A site that mixes charged side chains, exposed hydrophobic groups and loop backbone poses a threefold chemical problem. A binder has to pair the charges, cover the nonpolar surface and replace the hydrogen bonds that the backbone would otherwise make with water. Here such a site lay on the bacterial ribonuclease VapC, and the binder was an antibody Fv.

Target sequence: MKYYLDTNICIYFLKGQYSQLLNIIMSHSPADIKISSMVKAELLYGAEKSKKKNENLEKVKKFLLPFEIIPFDDKATVEYSVIRAKMEKTGIVIGPNDLIIAATVLSRSGILVTNNEKEFGRIPGLTVENWLFKQKPNPRI

Starting design: VH: QITLKESGPTLVKPTQTLTLTCTVSGFSLTSAVIHWIRQPPGKALEWLGVIQRSGVSGYNAAFMSRLTITKDNSKNQVVLTMNNMDPVDTATYYCARTINYRGPFDYWGQGTLVTVSS VL: DIQMTQSPSSLSASVGDRVTITCKASQDIEDSLAWYQQKPGKAPKLLIYDASTRATGVPDRFSGSGYGTDFTFTISSLQPEDIATYFCQQLFSRDLTFGQGTKLEIK

Predicted complex (target, then binder):
Amino acid sequence: MKYYLDTNICIYFLKGQYSQLLNIIMSHSPADIKISSMVKAELLYGAEKSKKKNENLEKVKKFLLPFEIIPFDDKATVEYSVIRAKMEKTGIVIGPNDLIIAATVLSRSGILVTNNEKEFGRIPGLTVENWLFKQKPNPRI
Amino acid sequence: QITLKESGPTLVKPTQTLTLTCTVSGFSLTSAVIHWIRQPPGKALEWLGVIQRSGVSGYNAAFMSRLTITKDNSKNQVVLTMNNMDPVDTATYYCARTINYRGPFDYWGQGTLVTVSS
Amino acid sequence: DIQMTQSPSSLSASVGDRVTITCKASQDIEDSLAWYQQKPGKAPKLLIYDASTRATGVPDRFSGSGYGTDFTFTISSLQPEDIATYFCQQLFSRDLTFGQGTKLEIK
């Protein structure tokens, strides 16, 4: 099973907001976790515009280091065209970056890990998981 | 043939812990999402929680403090543990499958009636 | 929680009759609704999802419609084997909820 983390999941990990998320990510082999190039672009953009730019760039680079970056390649362009056409026929609006992420995951038969499962769950053929969904609260430190 | 089957005790005393096992066949737990749902006698179905392909579980807020869902992919087993049982927890307990973590539930177990009484 | 209210709670009909059951959501759930059949002593069986899509292998006499808050389930020509309780389920929110059910009997 190959798990693709969306941008917000990566941000929650980097900020340490959910200890169960940290445990789940660290429990998987690095080879089973993938990052789409669009997610990498969004993480780098977030660091570039932050007050602690150099510190946050280093955090992002260290986080990404063990994971394969999956490009938006020719296979993904085909998936993008198909899902965009289907979504437009049904009148469902999906963010352009989210379509690119979904197409990349679909092209590799991966599983998208997201906390926005309502939006992504409407994309035909896309398998989603939510690693933050209704988990028990973290115990106090 | 895709099947799910619940097994465990049929009678539990108040305050005791219930442990139910869902055994699956005809598919892999690494490719499916399993939910637990219960039906009190003569009442509507109640969603209890879910365990995803990854082993990440999630719970209905009303049961979250008492409920744990785990699985063993190699044994084809999903385990529900519910602490501090009360007579109001008397119900038929089902496990059910879906491809997506929300539903719909395309395959259900036959259910097991659990009675909580002294 | 999204409350799902079914009408009627019970229903008697003859073989060949058209049967209609309704389900009302306490808030807009778009088309995120499923219908299940549960025969006595048996597990529920999925019939309809996305309000109107029949599950694989479900006979054409079963249909669903609706959007938003008001949903209808129909059996176009009742068969003897259709004796069951039928219930709806919303899949719009993370806290999944079910209707209370409609018991269908044959006269």
């Amino acid at each position: 099973m190959k798990y693709y983390l969306d941008t917000n999941i990566c941000i929650y990990f980097l900020k340490g907001q959910y200890s169960q998320l940290l445990n789940i990510i660290m429990s998987h082999s690095p080879a089973d976790i993938k990052i789409s190039s669009m997610v990498k672009a969004e993480l780098l953009y977030g660091a570039e515009k932050s007050k602690k730019k150099n510190e946050n760039l280093e955090k992002v680079k260290k986080f990404l280091l063990p994971f394969e970056i999956i490009p938006f390649d020719d296979k993904a362009t085909v998936e993008y065209s198909v899902i965009r056409a289907k979504m437009e026929k049904t009148g469902i609006v999906i963010g352009p970056n989210d379509l690119i992420i979904a197409a990349t995951v679909l092209s590799r038969s991966g599983i998208l890990v997201t906390n926005n499962e309502k939006e992504f769950g409407r994309i035909p053929g896309l398998t989603v998981e939510n690693w933050l969904f209704k988990q028990k609260p973290n115990p106090r430190i | 043939q895709i099947t799910l089957k619940e097994s465990g005790p049929t009678l539990v005393k108040p305050t005791q812990t219930l442990t139910l096992t869902c055994t699956v066949s005809g598919f892999s737990l690494t490719s499916a999402v399993i939910h637990w749902i219960r039906q009190p006698p003569g009442k509507a179905l109640e969603w209890l929680g879910v365990i995803q392909r990854s082993g990440v579980s999630g719970y209905n807020a009303a049961f979250m403090s008492r409920l744990t869902i785990t699985k063993d992919n190699s044994k084809n087993q999903v385990v529900l543990t519910m602490n501090n049982m009360d007579p109001v927890d008397t119900a038929t307990y089902y496990c059910a499958r879906t491809i997506n973590y929300r539903g719909p539930f395309d395959y259900w177990g036959q259910g097991t009636l659990v009675t909580v009484s002294s | 929680d999204i409350q799902m209210t079914q009408s009627p709670s019970s229903l008697s009909a003859s073989v060949g009759d058209r049967v209609t059951i309704t389900c009302k959501a306490s808030q807009d759930i778009e088309d995120s609704l499923a219908w299940y059949q549960q025969k006595p002593g048996k597990a529920p069986k999925l019939l309809i999802y996305d309000a109107s899509t029949r599950a694989t292998g479900v006979p054409d006499r079963f249909s669903g419609s609706g959007y938003g808050t008001d949903f209808t389930f129909t059996i176009s020509s009742l068969q003897p084997e259709d004796i069951a309780t039928y219930f709806c389920q919303q899949l719009f929110s993370r806290d999944l909820t079910f209707g209370q059910g409609t018991k269908l009997e044959i006269k």

All structures and outcomes were computed, and none was confirmed by experiment. Numbering is sequential along each chain and follows no antibody scheme. Binder residues are marked VH or VL, and unmarked residues belong to the target.

In the starting model, CDR-H2 and the nearby framework lay along the target from Glu129 to Lys136, while CDR-H3 and CDR-L3 met around Glu117 and Phe133. Each variant made one change to the parent sequence, meaning the best design at that point.

## Variant 1: VH I99F

Predicted affinity after VH I99F stood about level with that of the parent sequence. At this CDR-H3 position, neither isoleucine nor phenylalanine kept a lasting contact with the target, so the larger ring apparently had nothing to cover. Elsewhere, VL Arg94 gained packing against Glu117 and VH Trp47 lost contact with Lys134. The change was not kept.

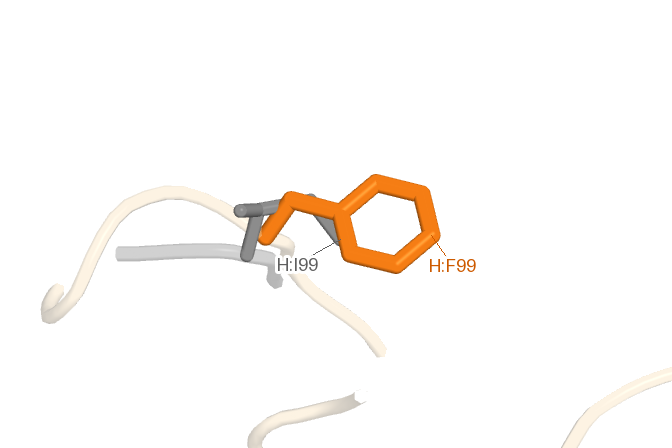
VH I99F, with no target residue near enough to draw; close-ups show the old side chain in gray, the new one in orange and target residues in blue. Dashes in these pictures mark polar contacts in a single prediction; a bond that most other predictions lack is treated as absent in the text.

## Variant 2: VL R94P

Introducing VL R94P was predicted to lower binding. In CDR-L3, the arginine had hydrogen-bonded to both the backbone and side chain of Asn115, formed a salt bridge with Glu117 and rested against Phe133. Proline, which has no charge and no hydrogen-bond donor, retained only the Phe133 contact. The missing polar interactions probably explained the decline, and the arginine stayed.

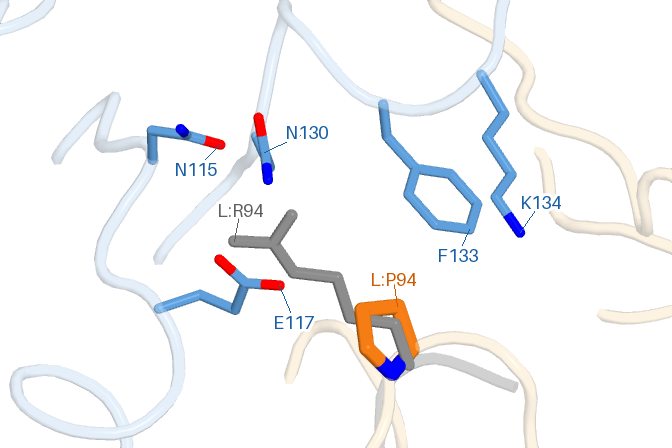
VL R94P with target residues Asn115, Glu117, Asn130, Phe133 and Lys134.

## Variant 3: VH G58D

The modelled interface for VH G58D was far worse than that of the parent sequence. This CDR-H2 glycine had only grazed Phe133 and Lys134. Aspartate pressed against Phe133 and hydrogen-bonded to the Lys134 backbone, but the binder shifted. VH Trp47 lost both of those residues, and VH Tyr59 lost its backbone-to-backbone hydrogen bond with Lys134. There seemed to be too little room for a side chain, and glycine was retained.

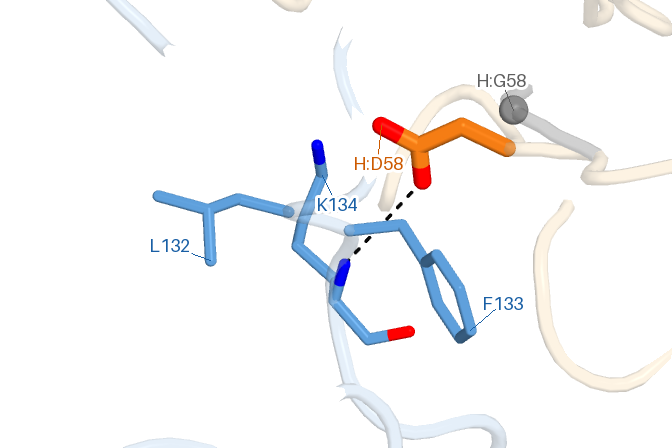
VH G58D with target residues Leu132, Phe133 and Lys134.

## Variant 4: VH Q52H

Benchmarked against the parent sequence, the VH Q52H variant ranked far lower for predicted binding. The CDR-H2 glutamine had lain against Glu129 and hydrogen-bonded to the backbone of Asn130. With histidine, the binder could not be placed reliably, leaving no new contacts to interpret. A rigid ring may have fitted poorly where a flexible amide had sat. The change was dropped.

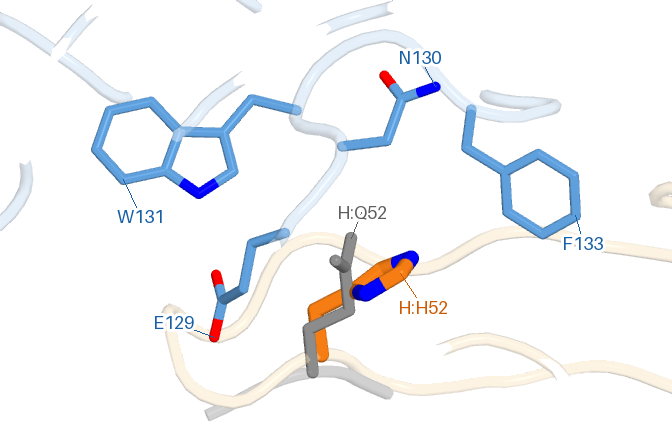
VH Q52H laid onto the pose of the parent sequence, with target residues Glu129, Asn130, Trp131 and Phe133.

## Variant 5: VH S57N

With VH S57N, the binder was expected to hold the target less tightly. Serine at this CDR-H2 position had only brushed Phe133 and Gln135, whereas asparagine bonded to Gln135 through its own backbone. Farther away, VL Arg94 traded a hydrogen bond to the Asn115 backbone for one to the Leu132 backbone, VH Trp47 lost Lys134, and VH Tyr101 lost Val128. These rearrangements may have outweighed the local gain. Serine remained.

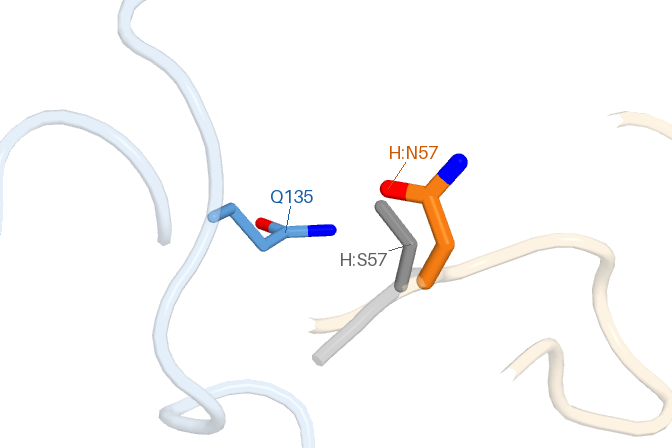
VH S57N beside target residue Gln135.

## Variant 6: VH Y101H

The computed effect of VH Y101H on binding was negative. In CDR-H3, tyrosine had hydrogen-bonded to Glu117 and made close contact with Glu117, Val128 and Phe133. Histidine preserved the Glu117 interactions but reached neither hydrophobic residue, and VL Arg94 lost its bond to the Asn115 backbone. This suggested that the position needed nonpolar reach, which the smaller, more polar ring lacked. The parent sequence stood.

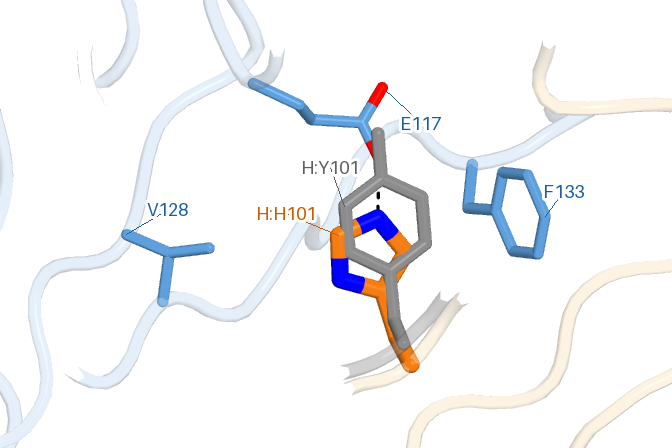
VH Y101H with target residues Glu117, Val128 and Phe133.

## Variant 7: VH G103H

Predicted affinity after VH G103H stood above that of the parent sequence. This CDR-H3 glycine had made no stable contact, while histidine formed a hydrogen bond to the backbone of Gly121, in a target helix. VH Asn100 also gained bonds to the backbones of Leu126 and Val128, and VH Thr30 met Met1, although VH Tyr101 lost Val128.

Replacing glycine restricts a loop's flexibility, so the benefit may have come from a better-seated CDR-H3 as well as the histidine's own bond. This variant became the parent sequence.

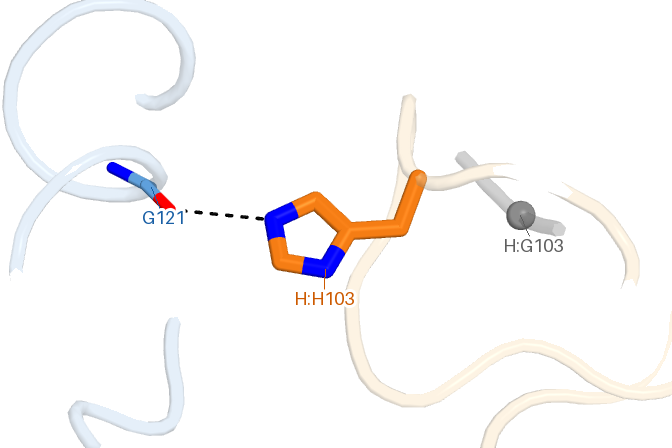
VH G103H beside target residue Gly121.

## Variant 8: VH Q52Y

Introducing VH Q52Y lowered predicted binding sharply. Tyrosine still touched Glu129 but lacked the glutamine's hydrogen bond to the Asn130 backbone. Packing was also lost between VH Trp47 and Lys134, VH Arg53 and Thr127, and VH Asn100 and Val128. Arg122 gained a salt bridge with VL Glu30 but came close to the like charge of VH Arg102. Such scattered effects suggested that the bulky ring had disturbed the wider fit, and glutamine was kept.

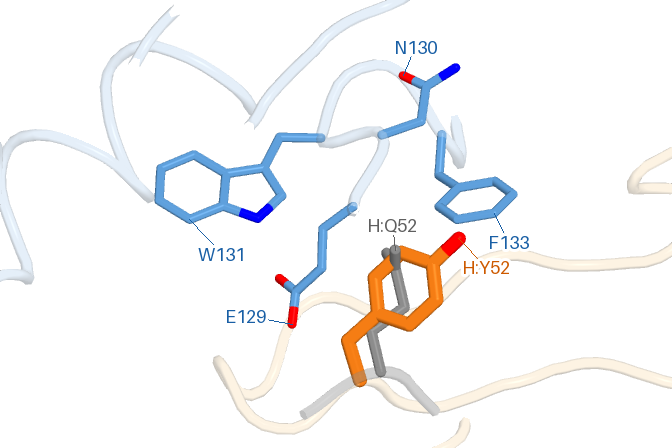
VH Q52Y with target residues Glu129, Asn130, Trp131 and Phe133.

## Variant 9: VH Y101M

For VH Y101M, the computed interface was better than that of the parent sequence. By this stage the tyrosine lay against Glu117 and Phe133 without its earlier hydrogen bond. Methionine held both contacts and added Asn130, while VH Arg102 gained packing against Phe133 and VL Arg94 against Lys134.

Unlike histidine, methionine offered a flexible, nonpolar chain that still reached Phe133, and it plausibly let its neighbours settle closer. The change was carried forward with VH G103H.

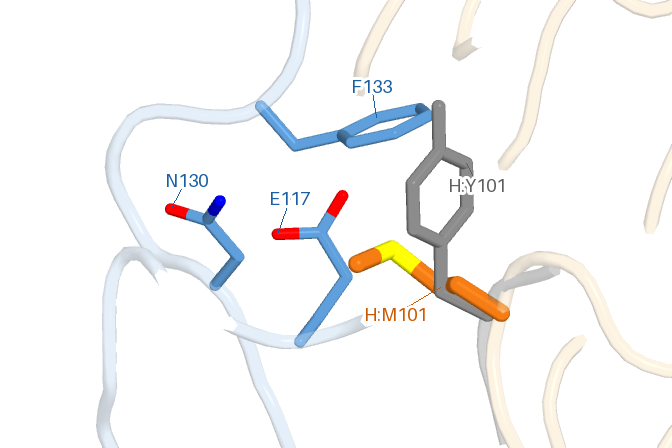
VH Y101M with target residues Glu117, Asn130 and Phe133.

## Variant 10: VH Q52Y alongside VH Met101

Compared with the new parent sequence, VH Q52Y ranked far lower for modelled binding. This time tyrosine preserved the glutamine's contacts, including the Asn130 backbone bond, and added a hydrogen bond to Glu117 and packing against Asn130 and Phe133. However, VH Trp47 lost Phe133 and Lys134, and VH Tyr59 lost its backbone pairing with Lys134.

The Asn130 bond alone was therefore not enough. The ring appeared to gain its contacts at the expense of its neighbours, and the change was discarded.

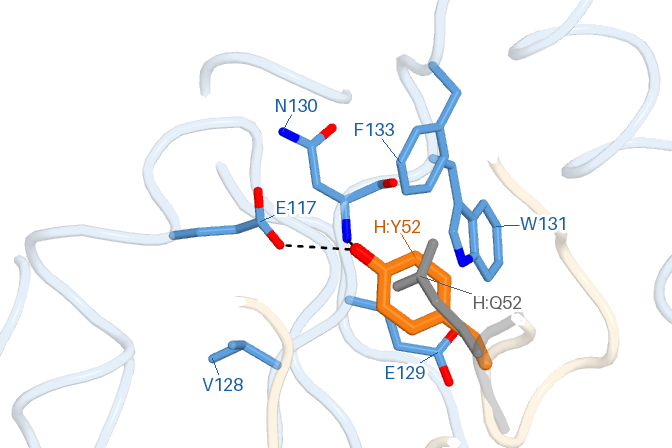
VH Q52Y with target residues Glu117, Val128, Glu129, Asn130, Trp131 and Phe133.

## Variant 11: VH R102Y

With VH R102Y, the binder was predicted to bind less tightly. This CDR-H3 arginine had lain against Glu117, Lys118 and Phe133 and formed a salt bridge with Glu117. Tyrosine still touched the first two but gave up Phe133 and the salt bridge, and VH Met101 lost Glu117 and Asn130. A neutral ring was probably a poor substitute for a long cation beside the acidic Glu117. Arginine was retained.

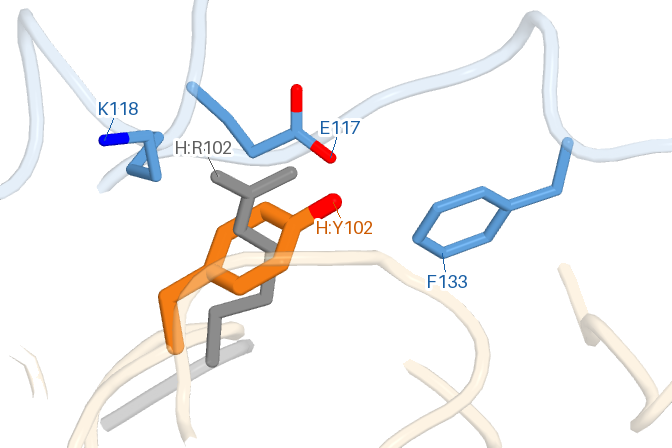
VH R102Y with target residues Glu117, Lys118 and Phe133.

## Variant 12: VL E30D

The predicted effect of VL E30D on binding was roughly neutral. In the parent sequence, this CDR-L1 glutamate formed a salt bridge with Lys118, and the shorter aspartate bridged both Lys118 and Arg122. The added pairing brought no clear benefit, perhaps because salt bridges near solvent often barely repay the cost of shedding water. Glutamate stayed.

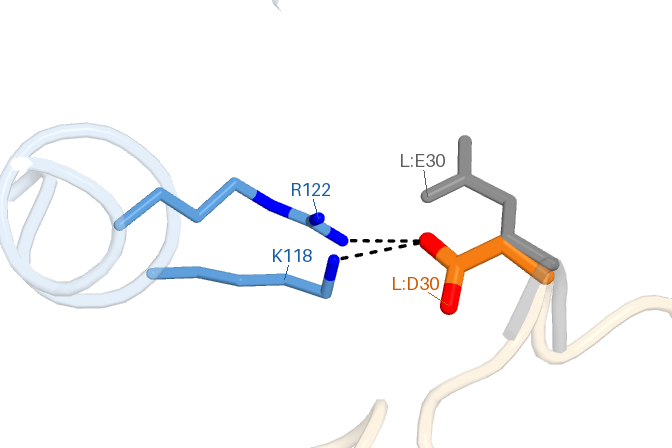
VL E30D with target residues Lys118 and Arg122.

## Variant 13: VH G58N

The modelled interface for VH G58N was much poorer than that of the parent sequence. Where glycine had made only glancing contact, asparagine hydrogen-bonded to the Phe133 backbone. Meanwhile VH Trp47 lost Lys134, VH Val50 lost Phe133, and VH Met64 exchanged Gln135 for Lys134. Since both neutral asparagine and charged aspartate had fared badly, bulk was a likelier cause than charge. The change was set aside.

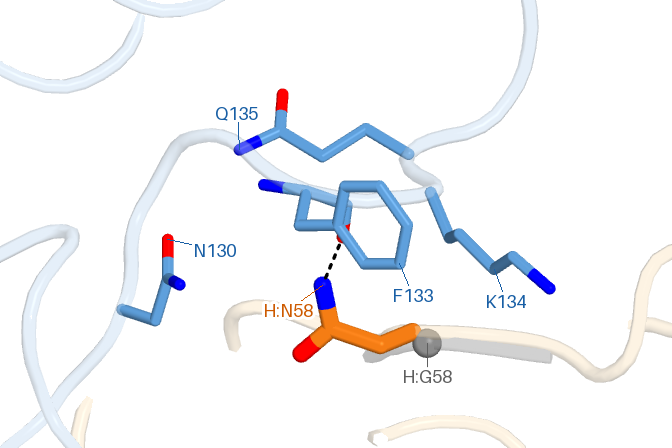
VH G58N with target residues Asn130, Phe133, Lys134 and Gln135.

## Variant 14: VH I99F alongside VH Met101 and VH His103

Benchmarked against the parent sequence, VH I99F ranked higher for predicted binding. Isoleucine still had no lasting contact, but phenylalanine now lay across the target loop at Gly125, Leu126 and Thr127, where a flat ring could cover backbone surface.

The same change had made little difference in the starting design. The two intervening CDR-H3 changes had presumably brought the position within reach, although their separate roles in this were not tested. The change was kept.

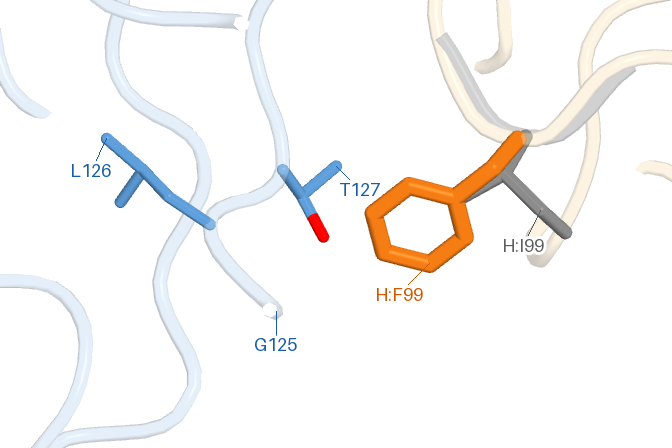
VH I99F with target residues Gly125, Leu126 and Thr127.

## The resulting design and its lessons

The best design combined VH I99F, VH Y101M and VH G103H. It ranked far above the starting design for predicted binding, and its interface was modelled with confidence.

Final design: VH: QITLKESGPTLVKPTQTLTLTCTVSGFSLTSAVIHWIRQPPGKALEWLGVIQRSGVSGYNAAFMSRLTITKDNSKNQVVLTMNNMDPVDTATYYCARTFNMRHPFDYWGQGTLVTVSS VL: DIQMTQSPSSLSASVGDRVTITCKASQDIEDSLAWYQQKPGKAPKLLIYDASTRATGVPDRFSGSGYGTDFTFTISSLQPEDIATYFCQQLFSRDLTFGQGTKLEIK

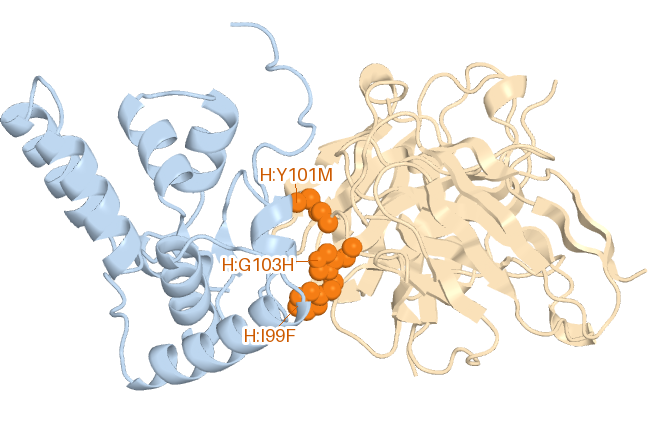
The whole final complex, with the target in pale blue, the binder in pale orange and the side chains from VH I99F, VH Y101M and VH G103H as orange spheres.

Along the target stretch from Glu129 to Lys136, the predictions favored preserving a close fit. VH Trp47 and VH Val50 covered Phe133, VH Tyr59 paired with the Lys134 backbone, and a flexible glutamine at VH 52 and a glycine at VH 58 seemed to allow that arrangement. Around Glu117, they favored arginine at both VL 94 and VH 102, while either acidic residue served at VL 30, opposite Lys118.

In CDR-H3, the predictions favored a flexible, nonpolar side chain at VH 101, a histidine able to bond to target backbone at VH 103 and, with those in place, an aromatic ring at VH 99. They weighed most heavily against rings at VH 52 and added bulk at VH 58. They also disfavored asparagine at VH 57, histidine at VH 101 and the replacements tried for either arginine. In these models, a new local contact seldom paid off when it displaced the existing hold on Phe133 and Lys134.